# Reading a minibinder's interface with CD94

A phenylalanine sits in a loop of CD94, offering its aromatic ring beside a short β-strand. Together with neighbouring loops and part of a helix, these form the binding site considered here. The target is the C-type lectin domain of the natural killer cell antigen CD94 from Macaca mulatta, and the binder is a 75-residue minibinder.

Target sequence: YRCNCYFISSEEKTWNESRHFCASQKSSLLQLQNRDELDFMSSSQHFYWIGLSYSEEHTAWLWENGSALSQYLFPSFETFKPKNCIAYNSKGNALDESCETKNRYICK

Starting binder: SMLEELRRLRKRLGKEGKFTMGYNPEKGVLVFEVIEATEEQEKEIIAFFELLLELAEKSPEDLEEFFEEYEEEQQ

The two are predicted to dock like this:
Amino acid sequence: YRCNCYFISSEEKTWNESRHFCASQKSSLLQLQNRDELDFMSSSQHFYWIGLSYSEEHTAWLWENGSALSQYLFPSFETFKPKNCIAYNSKGNALDESCETKNRYICK
Amino acid sequence: SMLEELRRLRKRLGKEGKFTMGYNPEKGVLVFEVIEATEEQEKEIIAFFELLLELAEKSPEDLEEFFEEYEEEQQ
């Protein structure tokens, strides 16, 4: 049984540190299904690392489970730089940042 | 018992660091949000979170009881 269990940090880590921490908890960086998934976080203006990265092999942005980014989830995804990682807030805004930037993160 | 251990750890963590947690049994959603933590507090928070996950897997009824008590304490 796997619960819908969200761990929402205030501690900041690089994207890779965040990914390793989530894996240590038998979870992964958040794989977002839709923009409404984080509505329970209302009022948050922080950006959080999520489990989306660019695969040069597949020439596509992929979630940690290997599925491709839906074009409907982030319409401006074409502006994301492949070398960067993706952070997300509960208002539905995503942005790309250097993967070495320390941000809060969400495990699921 | 896991429930008694959770209660003990909760009391300890609630005084040393800041986090919130919530459980929605209708949707089966558990949310754990860390607000402030030192490195030492982080280790204890991780252990507490692991125990919460284990309880959620083995006894959702006990998890619900734990959160009813927790929510009353926050009032």

That phenylalanine is the target's Phe40. The binder's second strand pairs with the target through backbone hydrogen bonds to Asn4, Tyr6 and Ile8, while its second helix lies against target residues including Cys5, Phe7, Phe21 and Gln25.

All structures and effects on binding described here come from computational prediction, not from laboratory measurement. Each variant adds one mutation to the template, meaning the best design so far, and is compared with it.

## 1. G28L

G28L is predicted to leave the binder about as good as before. Gly28, in the second strand, only grazes target Asn4, whereas leucine rests against target Tyr1 and forms a backbone hydrogen bond with Asn4. The added contacts bring no clear benefit, so glycine stays.

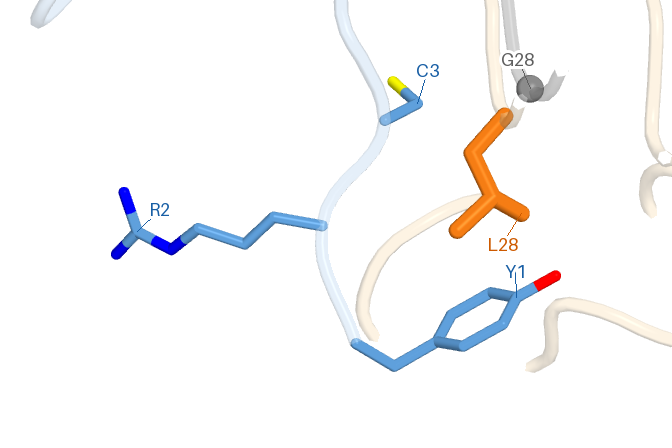
G28L near target Tyr1, Arg2 and Cys3, with the old side chain gray, the new one orange and target residues blue. The close-ups each come from a single predicted structure, whose polar contacts are dashed; the text follows the consensus of the predictions, so the two can differ.

## 2. E33D

Following E33D, the complex shows impaired predicted binding. Glu33, also in the second strand, lies against target Ile8, but with aspartate the binder cannot be placed reliably. Since the charge is preserved, glutamate's longer reach or better strand compatibility may matter.

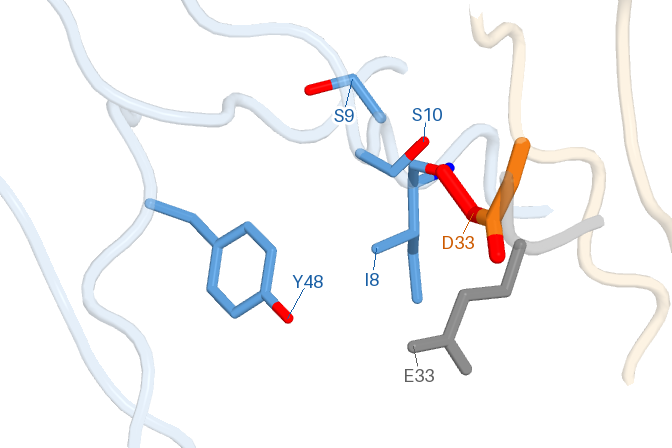
E33D with target Ile8, Ser9, Ser10 and Tyr48.

## 3. V29M

For modelled binding, V29M is essentially inconsequential. Valine at this strand position touches target Asn4 and Tyr6. The longer methionine keeps Tyr6 and trades Asn4 for Phe40, while binder Glu33 gains a hydrogen bond to target Ser42. The template keeps valine.

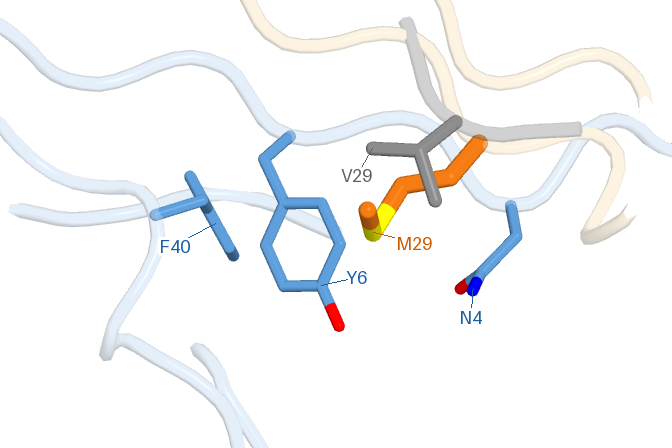
V29M with target Asn4, Tyr6 and Phe40.

## 4. I46L

The model estimates that I46L hardly changes binding. In the second helix, Ile46 contacts target Phe21, and leucine reaches Phe7 as well, while binder Val34 loses touch with target Ser9. This aromatic patch seems to accept either isomer, and isoleucine remains.

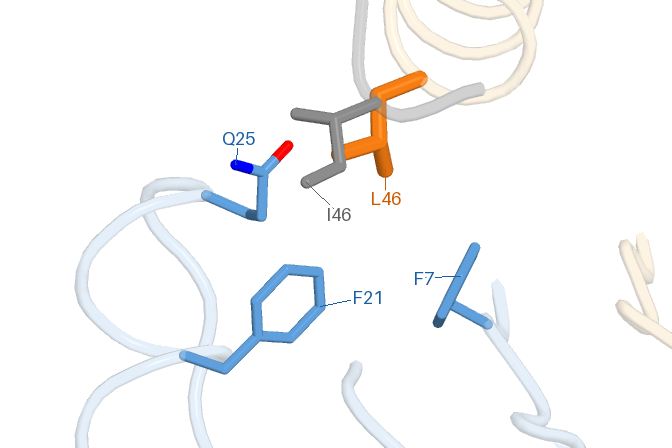
I46L with target Phe7, Phe21 and Gln25.

## 5. E33I

The E33I variant's engagement with the target is expected to fade. Isoleucine might seem a natural partner for target Ile8, which Glu33 touches, yet no dependable bound arrangement emerges. Taken with E33D, this suggests that the position needs both length and a polar tip.

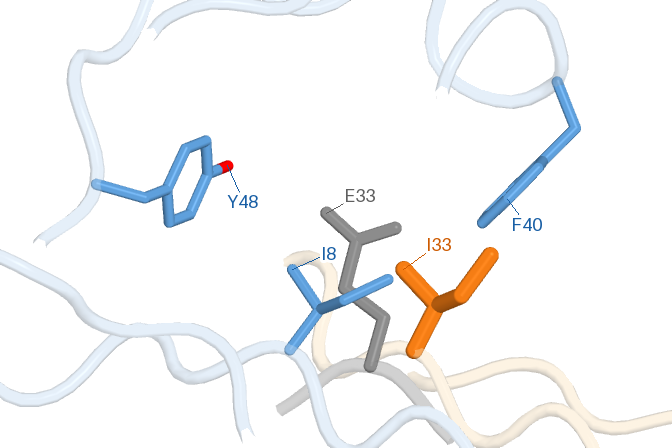
E33I with target Ile8, Phe40 and Tyr48.

## 6. E57L

The computed effect of E57L on binding is detrimental. Glu57, in the second helix, only brushes target Tyr1, and the leucine variant's position on the target is uncertain. So faint an original contact does not explain the loss.

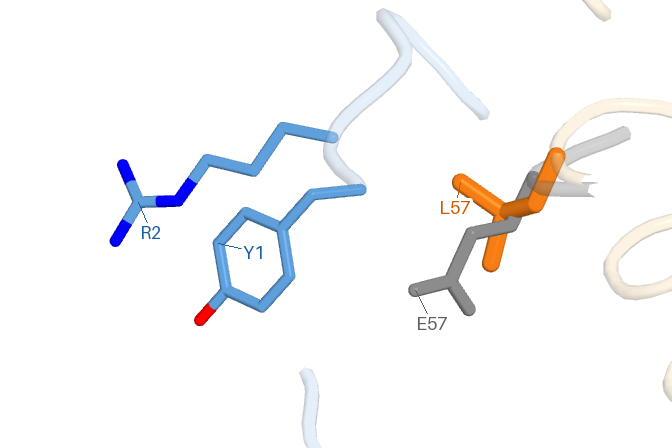
E57L with target Tyr1 and Arg2.

## 7. K27Q

K27Q leaves the binder with roughly equal predicted affinity. Lys27, in a binder loop, skims target Asn4, and glutamine makes no lasting contact. The positive charge appears to contribute little here, and the template is unchanged.

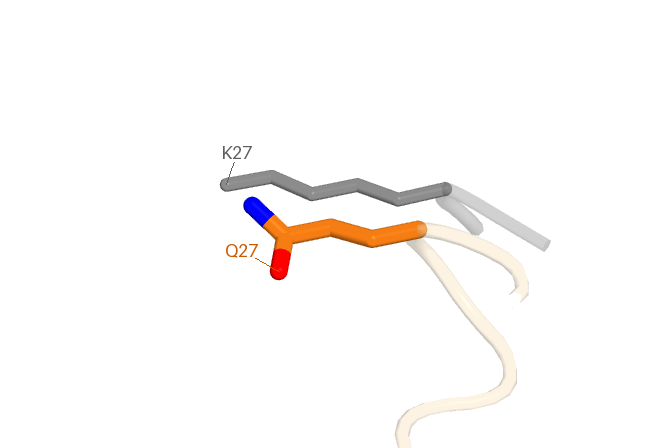
K27Q, with no target residue near enough to draw.

## 8. V34S

Following V34S, modelled binding is about the same. Both residues hydrogen-bond through the strand backbone to target Ile8 and touch Ser9. Serine gives up valine's packing against target Phe7 but hydrogen-bonds to Ser10, as does the backbone of binder Ala37. Polar gains may offset the hydrophobic loss. Valine is retained.

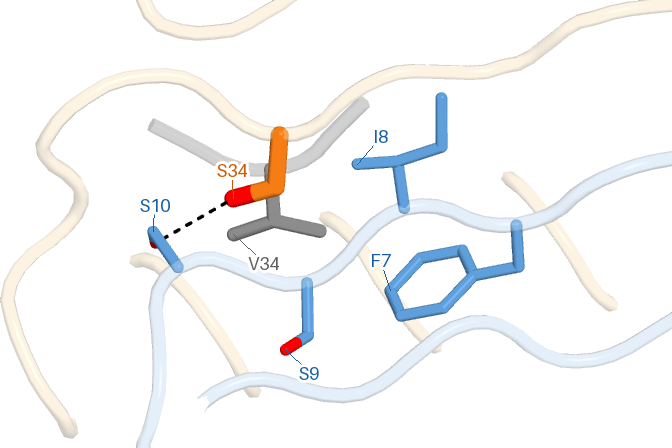
V34S with target Phe7, Ile8, Ser9 and Ser10.

## 9. V31W

For predicted binding, V31W is highly beneficial. Val31, in the middle of the paired strand, already meets target Phe40, and tryptophan keeps that partner. Its broad indole ring probably covers the phenyl ring more fully than valine can. Nearby, binder Glu33 gains hydrogen bonds to the side chain and backbone of target Ser42, which may also help. This variant becomes the template.

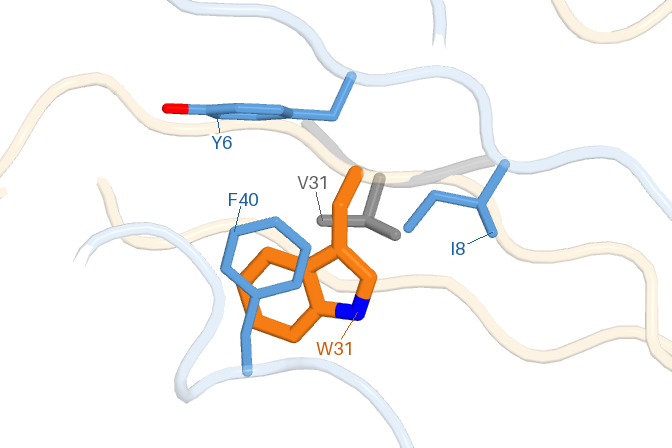
V31W with target Tyr6, Ile8 and Phe40.

## 10. Y23F

The model estimates that Y23F diminishes binding. Tyr23, in the binder's first strand, has no persistent target contact. Without its hydroxyl, the ring grazes target Tyr1, and binder Val29 picks up target Phe40. These contacts do not account for the decline, and tyrosine stays.

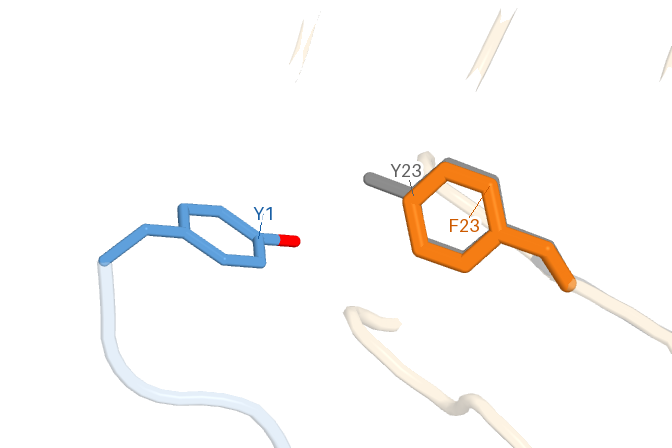
Y23F with target Tyr1.

## 11. A56E

The A56E variant's engagement is predicted to intensify. Ala56, in the second helix, scarcely reaches target Tyr1, whereas glutamate hydrogen-bonds to it. A longer polar side chain plausibly bridges a gap that a methyl group cannot. The mutation joins V31W in the template.

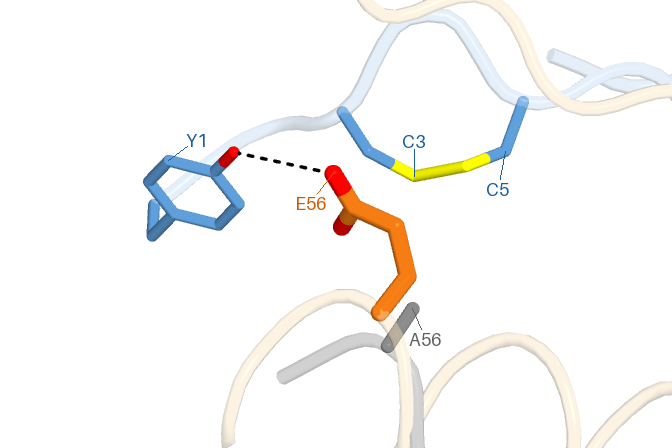
A56E with target Tyr1, Cys3 and Cys5.

## 12. L53V

The effect of L53V on computed binding is favorable. Leu53, in the second helix, contacts target Cys5, while the smaller valine meets Tyr1, Cys3 and Cys5. Binder Phe49 also reaches Tyr1, and binder Glu42 gains a hydrogen bond to the backbone of target Ser10, although Glu56 loses its bond to Tyr1. Less bulk may let the helix settle closer to the target. L53V is carried forward.

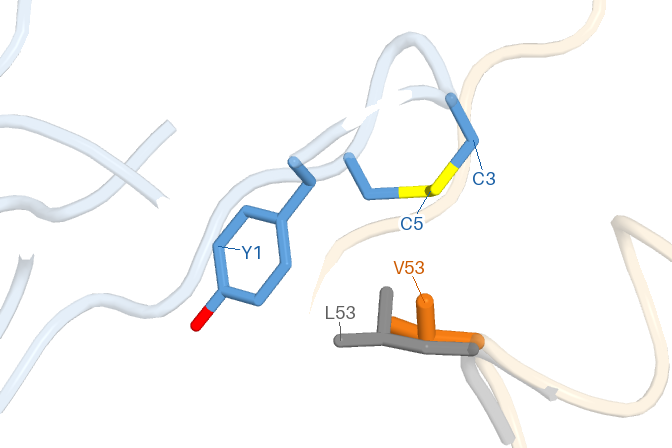
L53V with target Tyr1, Cys3 and Cys5.

## 13. L30F

L30F yields a weaker binder in the prediction. Like Leu30, phenylalanine forms strand backbone bonds to target Asn4 and Tyr6 and touches Cys5, and it adds Cys3. Despite other new contacts, binder Val53 loses target Tyr1 and Cys5, and binder Glu33 no longer packs against Ser42. The ring may crowd the neighbouring helix, and leucine is kept.

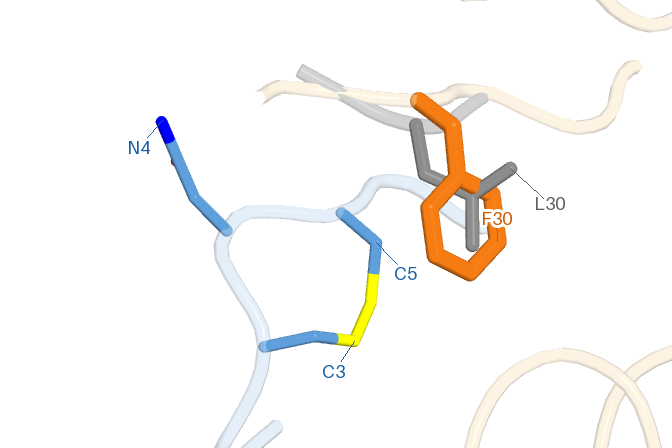
L30F with target Cys3, Asn4 and Cys5.

## 14. L30E

Following L30E, predicted binding is severely impaired. Glutamate keeps the backbone bond to target Tyr6 but loses the one to Asn4, along with the Cys5 packing. Binder Val29 and Phe49 also part from Tyr6. A carboxylate is costly to bury, and it probably loosens this end of the strand pairing.

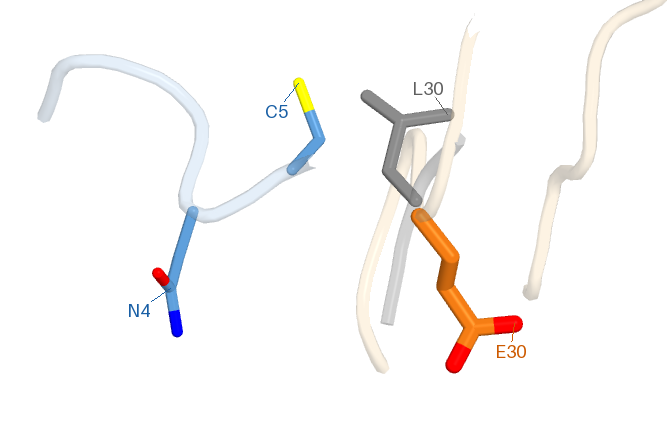
L30E with target Asn4 and Cys5.

## 15. W31V

For modelled binding, W31V is harmful. The restored valine still touches target Phe40, and new contacts from binder Val29 to target Asn4 and binder Glu57 to target Arg2 do not compensate. The reversal supports the idea that tryptophan's larger surface matters, so the template keeps it.

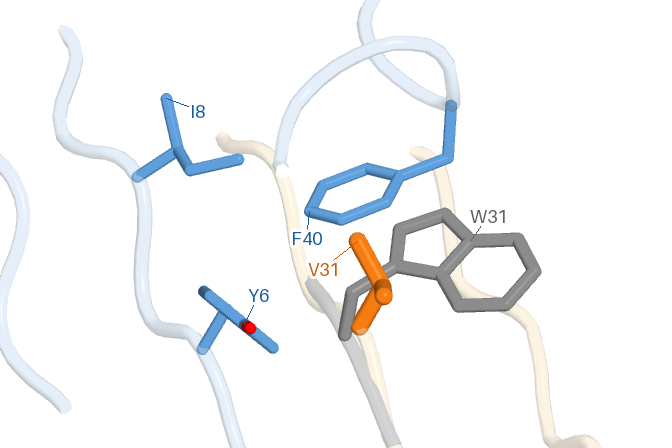
W31V with target Tyr6, Ile8 and Phe40.

## 16. F32D

The model estimates that F32D sharply diminishes binding. Phe32 makes backbone hydrogen bonds to target Tyr6 and Ile8, and with aspartate no trustworthy placement is found. Backbone bonds can still depend on the side chain: aspartate is charged and a poor strand former, so it may disturb the pairing or the binder's own fold.

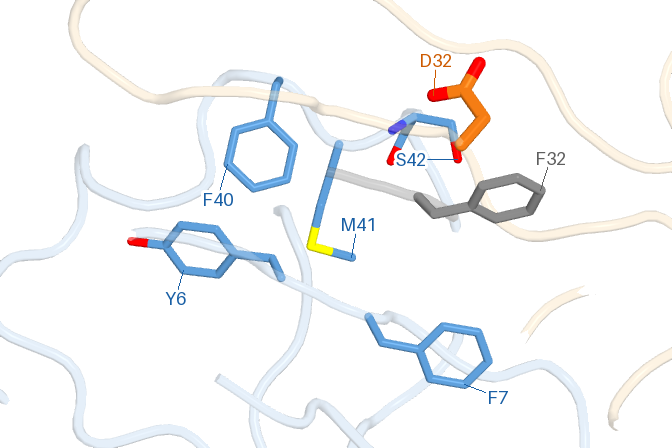
F32D laid onto the template's pose, with target Tyr6, Phe7, Phe40, Met41 and Ser42.

## What CD94 wants from a binder

The best design is variant 12, which carries V31W, L53V and A56E and is predicted to bind far better than the start.

Final binder: SMLEELRRLRKRLGKEGKFTMGYNPEKGVLWFEVIEATEEQEKEIIAFFELLVELEEKSPEDLEEFFEEYEEEQQ

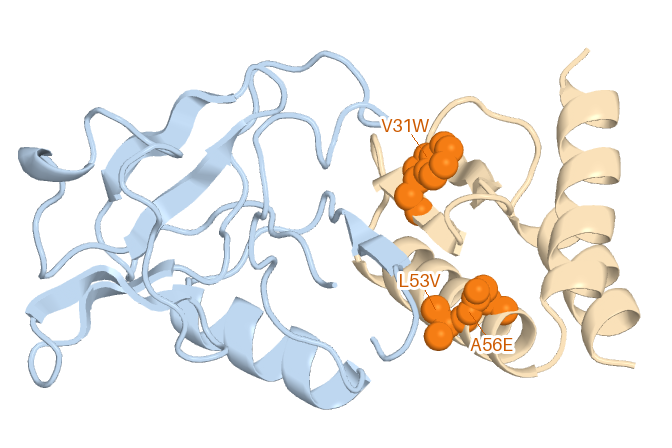
The whole final complex, with the target pale blue, the binder pale orange and side chains that differ from the start as orange spheres.

The predictions favor a binder strand paired with the target backbone at Asn4, Tyr6 and Ile8. Along it they prefer a medium-sized aliphatic residue at position 30, a large aromatic at 31 against target Phe40, phenylalanine at 32, and glutamate at 33 reaching target Ser42.

On the binder's second helix, they favor compact valine at 53 against target Tyr1, Cys3 and Cys5, and accept isoleucine or leucine at 46. Glutamate is preferred to alanine at 56, although that comparison precedes L53V and its hydrogen bond does not persist. Binder Glu42, Phe49 and Glu50 also line the interface, but no variant tests them. Positions 27, 28, 29 and 34 tolerate the mutations tried.

The predictions argue most strongly against acidic residues at binder positions 30 and 32. They also disfavor phenylalanine at 30, shrinking Trp31 to valine, aspartate or isoleucine at 33, and the Y23F and E57L mutations at the margins of the site.